Engineer: The target is an antitoxin Xre/MbcA/ParS toxin-binding domain-containing protein from Pseudoalteromonas: MDKHTNNILQQDPRKAARIALKVFLNIMDAWGVNLEQRQVFLSSPDRNEFEQWQQGNVESMNRDVIIRISYIIGIYKGLGLIFNDRSMADEWVNKPNKEFNDQSALEFMLGGDIEQLKQVREFVDGPFNFS

The starting nanobody, numbered sequentially, is: EVQLVESGGGLVRAGGSLRLSCAASLRTSSDYAYAMGWFRQDPGKEREFVAAIYSGSGGTSYPDSVKGRFTISKDNARNAVYLQMNNLKPEDTAVYYCAVKILYLYQGTRKQYWGQGTQVTVSS

Computed backbone of the complex, before any changes:
């Protein structure tokens, strides 16, 4: 995201919400997440509002939704740093994982609590601090 | 069990260069991610971090004491890393240890392995 794009986002919250949602939806496609599951990730928003968001029609997002999308984006990016192959990075979230009580990371995150998103983010982010 | 094979240590005059190598018996796999790096140790002191490189991103990290003089690089095909040490100073004299940290991506297990070390001696 370049400096000019950041300035536009800071000046137009609706455009910022649309961009973040677009990135989120692309990640949902990459991970194979269905519509009901996407609603869970976003703290179970009104069904009609969520369908408008799928079409790119978004007026605003509350802080909780923004934070959830930020965690999802961070997990996606972190997996890209860990794996050499994007398809394997995208596949990781669907495989059973002992760290998440033999659920996949996706199943674990679908428990609906923002803390579960945070735990997956921290797992992906932090294993390699040598300092 | 991961085995680390180090080489390239020796005696060099101040201002000189050495290149350390470390090969891991670690296969590339989707089941884990890893980083390799170097630490050094004087007798009676704790090991000091020198350099690290990450398996997926290829990102690197250095402390200020070696930044600009040392460069870590990797050969993905051989699971090997190299430490190019330039403009060596007497204070760089130490035993240098290769290390690998592994995260098993589906189990959450973390493991760390060390080489046996290679002596680098920098004379004035």
């Amino acid at each position: 995201m370049d400096k000019h794009t950041n300035n536009i986002l800071q000046q137009d919250p609706r455009k910022a919400a649309r961009i973040a949602l677009k990135v989120f939806l692309n990640i949902m496609d990459a991970w194979g997440v269905n519509l009901e599951q996407r609603q869970v990730f976003l703290s179970s928003p009104d069904r009609n509002e969520f369908e408008q968001w799928q079409q790119g029609n978004v007026e605003s997002m509350n802080r909780d939704v923004i934070i959830r999308i930020s965690y999802i984006i961070g997990i996606y990016k972190g997996l890209g740093l860990i794996f050499n192959d994007r398809s394997m990075a995208d596949e990781w979230v669907n495989k059973p994982n002992k760290e998440f009580n033999d659920q996949s990371a996706l199943e674990f995150m679908l428990g609906g609590d923002i803390e579960q998103l945070k735990q997956v983010r921290e797992f992906v982010d932090g294993p390699f601090n040598f300092s | 069990e991961v085995q680390l094979v180090e080489s390239g240590g020796g005696l060099v005059r101040a201002g000189g260069s050495l290149r350390l190598s470390c090969a891991a018996s670690l296969r590339t796999s989707s089941d884990y991610a890893y980083a390799m790096g170097w630490f050094r140790q004087d007798p009676g002191k704790e090991r000091e971090f020198v350099a690290a490189i990450y398996s997926g991103s290829g990102g690197t990290s250095y402390p200020d004491s070696v930044k600009g003089r040392f460069t870590i690089s990797k050969d993905n095909a051989r699971n090997a890393v190299y430490l190019q040490m330039n403009n060596l100073k007497p204070e760089d004299t130490a035993v240098y240890y290769c290390a690998v940290k592994i995260l098993y991506l589906y189990q959450g297990t973390r493991k760390q392995y060390w080489g046996q070390g290679t002596q680098v001696t920098v004379s004035s």

Analyst: All structures and effects here come from prediction, not measurement, and real binding may differ.

Engineer: What does L105G do in the binder's CDR3?

Analyst: L105 rests against target I82 and F83, and its backbone hydrogen-bonds to target W92 and N97. Glycine gives a large predicted loss, with no reliable binding arrangement. It probably removes a hydrophobic anchor and loosens the loop. The starting design remains the parent.

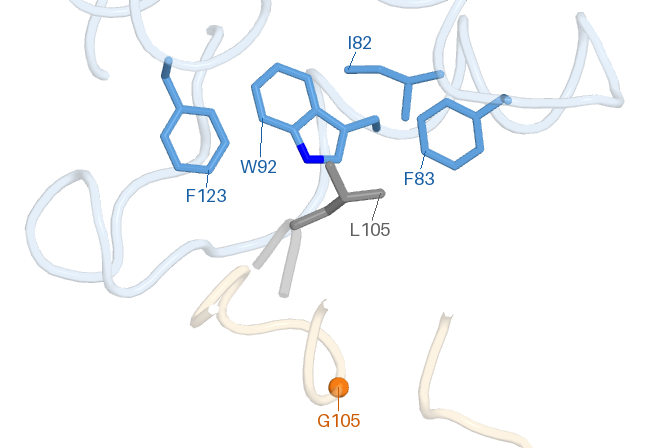
L105G overlaid on the parent's pose near target I82, F83, W92 and F123, with the old side chain gray, the new orange and target residues blue. Each close-up shows one of several predicted models, with close polar atoms joined by dashes; the text goes by what most predictions agree on, which may be fewer bonds.

Engineer: And G59S, in CDR2?

Analyst: G59 has no consistent target contact. The replacement is expected to enhance affinity. Serine only grazes target L81, but binder S57 gains a hydrogen bond to that residue's backbone, and binder L105 now meets target W92. Serine may steady CDR2 by being less flexible than glycine. This candidate becomes the parent.

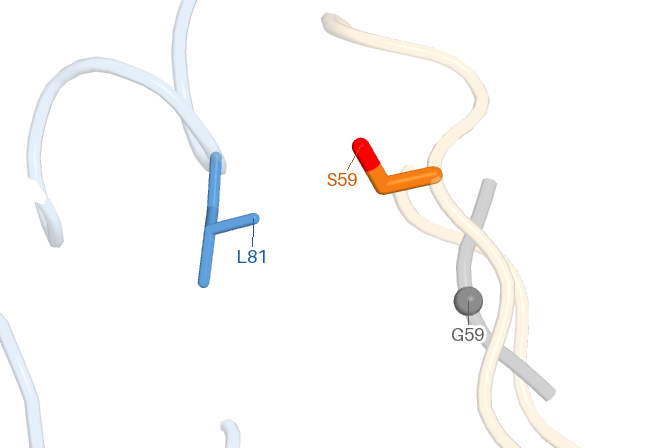
G59S beside target L81.

Engineer: What about A35V, in CDR1?

Analyst: A35 lies against target F128 and F130. The candidate is expected to be a weaker binder. Valine keeps F128 but trades F130 for P127, so its branched side chain may fit awkwardly in this pose. Alanine stays.

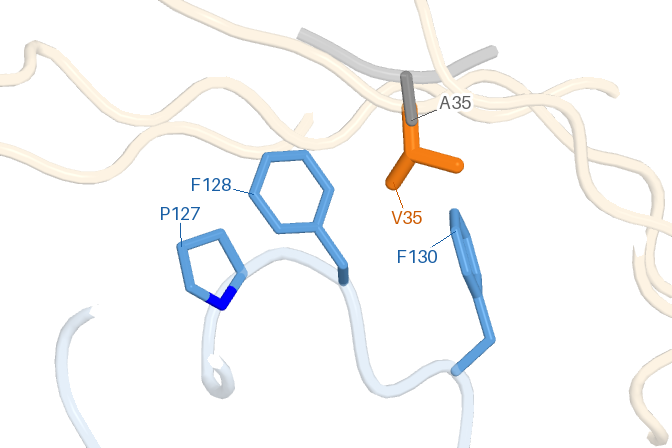
A35V with target P127, F128 and F130.

Engineer: How does Q112E fare?

Analyst: This CDR3 glutamine makes no lasting contact with the target. The replacement is predicted to be deleterious. Glutamate just brushes target P127, and the binder gains packing around target I82 and F83. However, binder L105 loses its backbone hydrogen bonds to target W92 and N97, and binder Y106 leaves W92. Those losses may outweigh the gains, and the parent is unchanged.

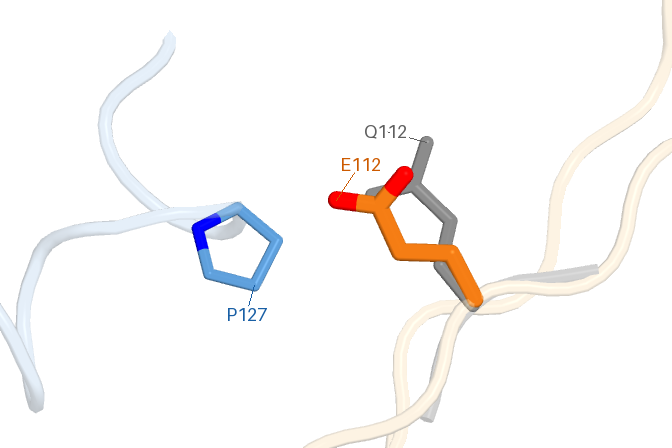
Q112E near target P127, with the parent overlaid on the candidate's pose.

Engineer: What happens with K101R, also in CDR3?

Analyst: K101 touches target P127 and F130 and hydrogen-bonds to the backbone of target N129. Arginine is expected to reduce affinity. It retains the hydrogen bond and F130 but loses P127, perhaps because its broad charged end fits less snugly. We keep lysine.

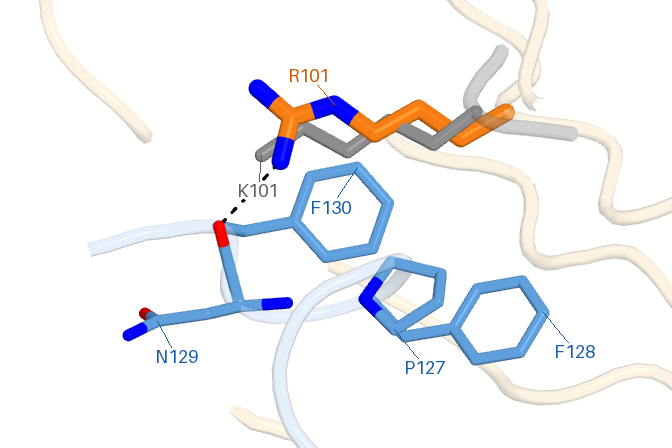
K101R with target P127, F128, N129 and F130.

Engineer: And K101Y, replacing that same lysine?

Analyst: Tyrosine brings a predicted gain, and the pose shifts. It lies along target G126, P127 and F128 and hydrogen-bonds to the backbone of target F123. Binder A33 gains target F83, while framework residues F39 and F49 gain target P127 and F128, respectively. Binder Y54 loses a hydrogen bond to target F128, and binder L105 loses its pair to target W92 and N97. A flat ring with a polar tip seems to suit this loop's nonpolar surface and nearby backbone. This is the new parent.

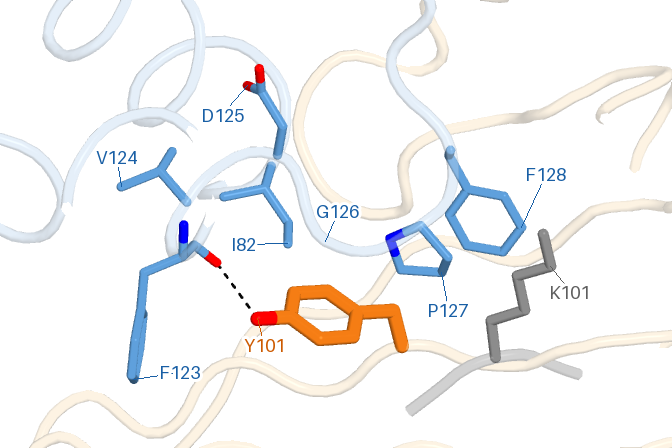
K101Y with target I82 and F123 through F128.

Engineer: Does T28P change anything?

Analyst: T28, in CDR1, has no regular contact with the target. The replacement is predicted to be neutral. Proline makes none either, and the loop apparently tolerates its rigidity. It is not carried forward.

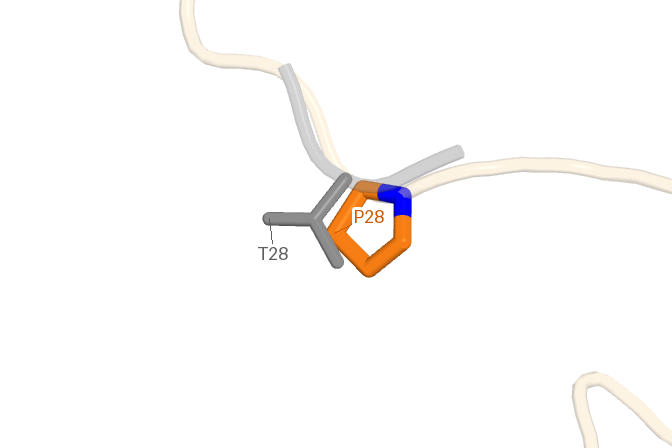
T28P, with no target residue close enough to draw.

Engineer: What does A35V do in this parent?

Analyst: A35 now touches only target F128. Affinity is expected to stay about the same. Valine keeps that contact, while binder Y101 gains target D125 and binder W114 gains target P127. The shifted pose may accommodate valine better than the earlier one, but the added contacts bring no clear benefit. Alanine remains.

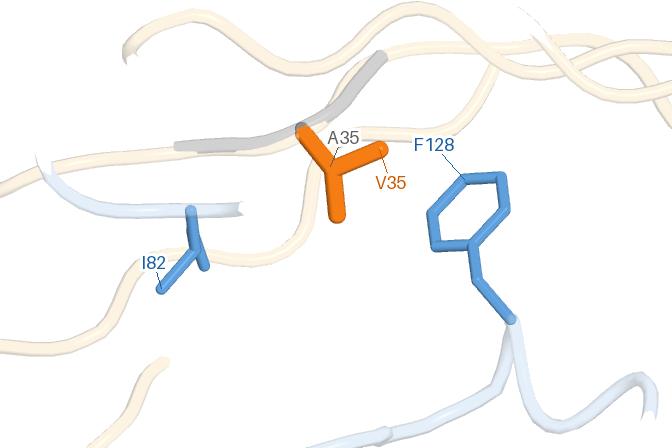
A35V with target I82 and F128.

Engineer: How about its neighbor, with Y34Q?

Analyst: Y34 only skims target I82. The candidate is expected to be a much weaker binder. Glutamine has no dependable target contact, binder L103 loses target I82, and binder R110 loses its packing and salt bridge with target E99. These distant effects suggest that the ring supports the binder's own loops. Tyrosine is retained.

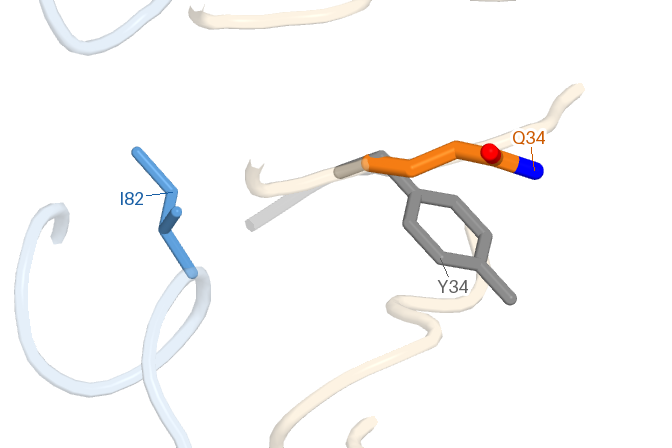
Y34Q beside target I82.

Engineer: What is the effect of Y101I?

Analyst: Y101 covers target G126, P127 and F128 and bonds to the target's F123 backbone. Isoleucine is predicted to be strongly deleterious. It keeps P127 and F128 but loses G126 and the hydrogen bond. The pose shifts, restoring binder L105's backbone bonds and binder Y106's contact with target W92, while binder A33 loses target F83 and binder L103 loses both I82 and F83. Hydrophobicity without tyrosine's reach and hydroxyl seems insufficient, so the parent stands.

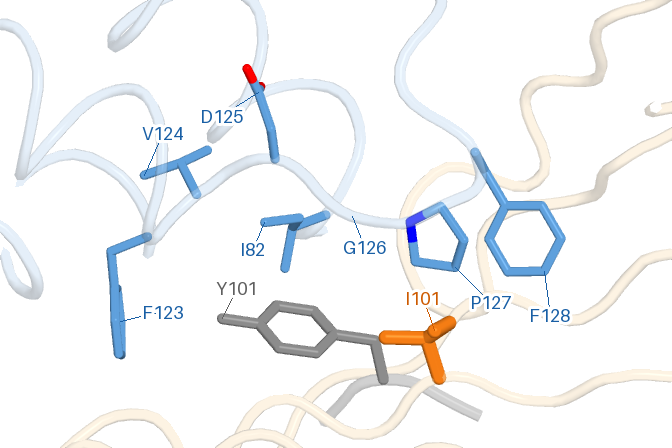
Y101I with target I82 and F123 through F128.

Engineer: And Q112E in the current parent?

Analyst: Q112 now sits against target P127. The replacement is predicted to be neutral. Glutamate preserves that contact, and binder Y101 gains target D125. Unlike before, no contacts are lost elsewhere, which may explain the tolerance. Glutamine stays.

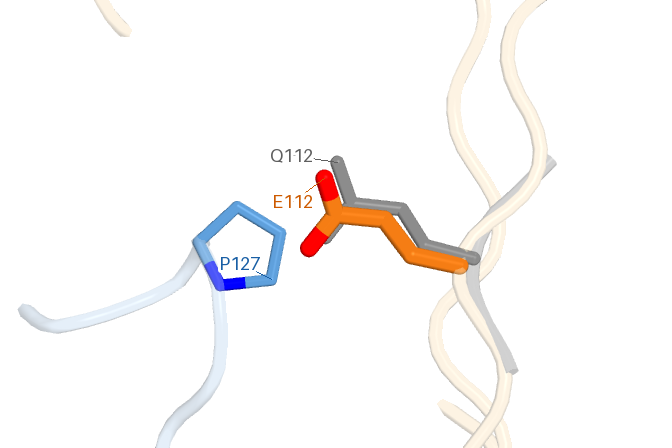
Q112E beside target P127.

Engineer: What about R110N, in CDR3?

Analyst: R110 leans on target E99 and F123 and forms a salt bridge with E99. Asparagine is expected to reduce affinity. It still meets F123 but loses E99 entirely, probably because it lacks both the length and the positive charge. We keep arginine.

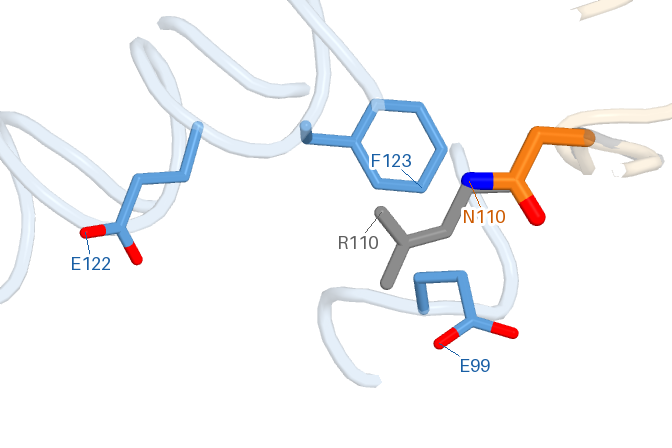
R110N with target E99, E122 and F123.

Engineer: How does Y54V do in CDR2?

Analyst: Y54 lies across target L81 and I82. The result is a predicted loss. Valine holds I82 and picks up target F130 but gives up L81. The broader ring likely covers this hydrophobic patch better, and it stays.

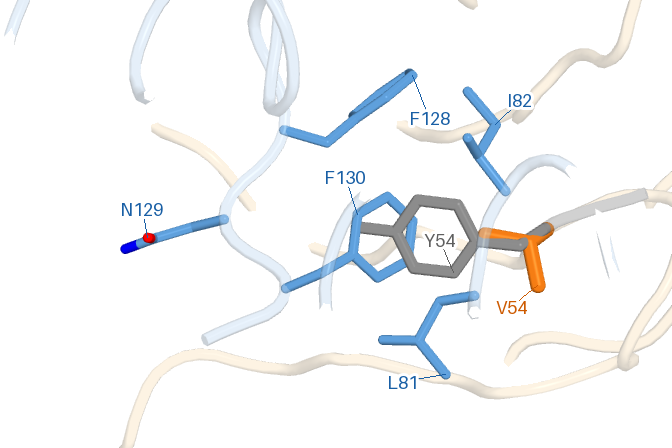
Y54V with target L81, I82, F128, N129 and F130.

Engineer: And Y101W?

Analyst: That replaces the tyrosine lying on target G126 through F128 and bonded to target F123. It is expected to reduce affinity sharply. Tryptophan spreads over target I82 and V124 through F128, but the F123 hydrogen bond disappears, and binder R110 loses packing with target E99. As with isoleucine, the missing hydroxyl may matter, and the larger ring may also crowd the site. The parent is unchanged.

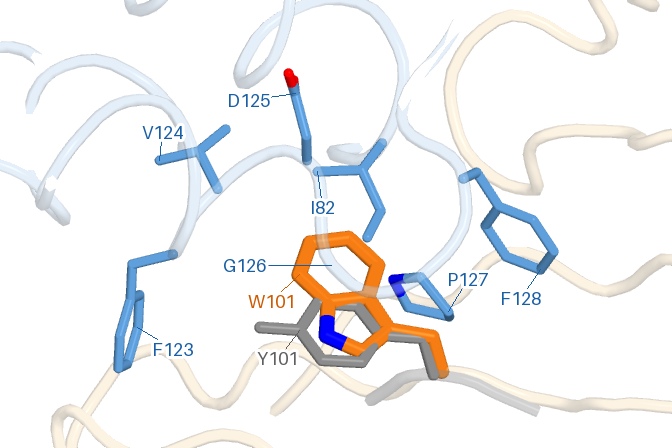
Y101W with target I82 and F123 through F128.

Engineer: What does A33W do in CDR1?

Analyst: A33 nestles against target I82 and F83. Tryptophan gives a large predicted loss. It keeps both and reaches target M88, but binder L105 loses M88, binder Y104 loses its backbone hydrogen bond to target W92, and binder R110 loses packing with target E99. The bulky ring probably displaces CDR3. Alanine is kept.

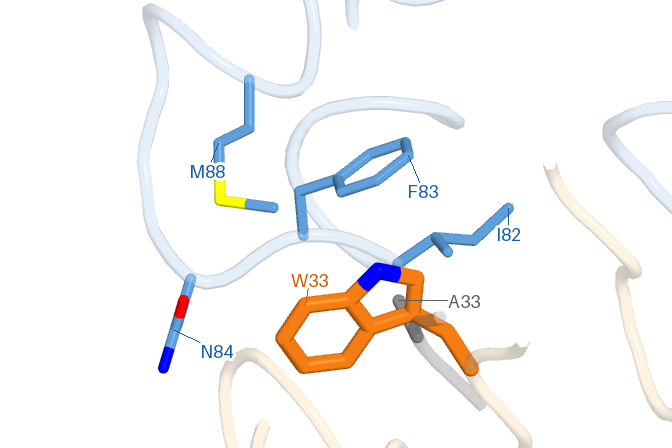
A33W with target I82, F83, N84 and M88.

Engineer: And A99V, at the base of CDR3?

Analyst: Binder A99 touches target F128. No real change in affinity is expected. Valine makes the same contact, so the extra bulk seems tolerated without adding anything. The parent stays.

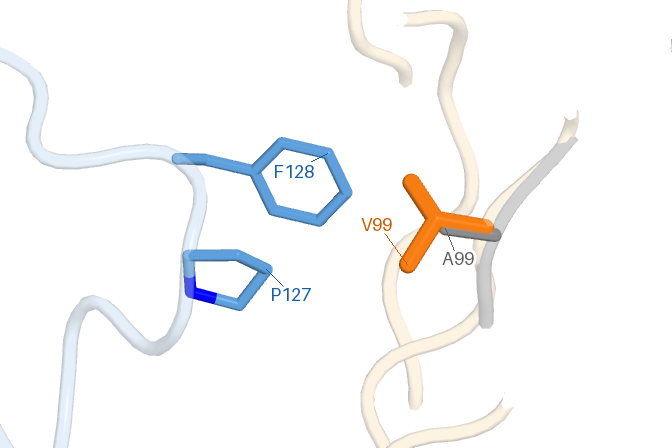
A99V with target P127 and F128.

Engineer: Which design is best overall?

Analyst: The one carrying G59S and K101Y. Its interface is modelled with confidence, and it is expected to be a much stronger binder than the start: EVQLVESGGGLVRAGGSLRLSCAASLRTSSDYAYAMGWFRQDPGKEREFVAAIYSGSGSTSYPDSVKGRFTISKDNARNAVYLQMNNLKPEDTAVYYCAVYILYLYQGTRKQYWGQGTQVTVSS

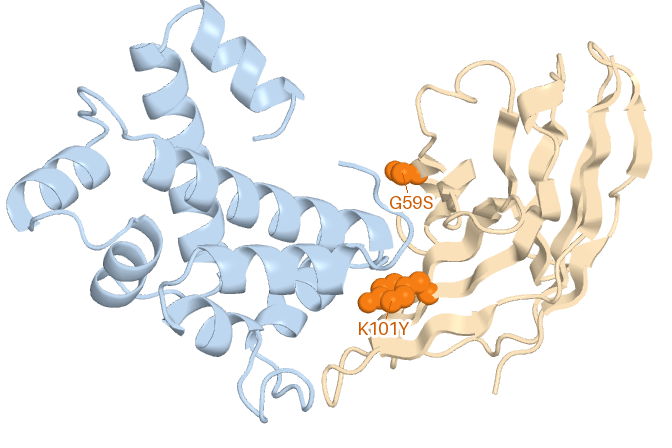
The final complex, with the target pale blue, the binder pale orange and side chains that differ from the start as orange spheres.

Engineer: What does this target want from a binder?

Analyst: The predictions favor close coverage of two largely hydrophobic regions. At the target's P127 to F130 stretch, binder A35, F39, F49, A52 and A99 gather around F128. Tyrosine is the preferred residue tried at binder position 101, offering both a ring and a hydrogen bond to the target's F123 backbone.

Around target L81, I82, F83 and W92, they favor a small residue at binder position 33, an aromatic at 54 and the leucines at 103 and 105. Binder G56 and S57 add backbone hydrogen bonds, with serine preferred over glycine at 59. Binder R110 supplies a long, positive partner for target E99, and binder Y34 seems to provide support from behind.

The predictions disfavor stripping the side chain from binder position 105, shrinking 34, 54 or 110, and putting tryptophan at 33 or 101. Extra contacts alone do not ensure a predicted gain, and a replacement tolerated in one pose can be costly in another.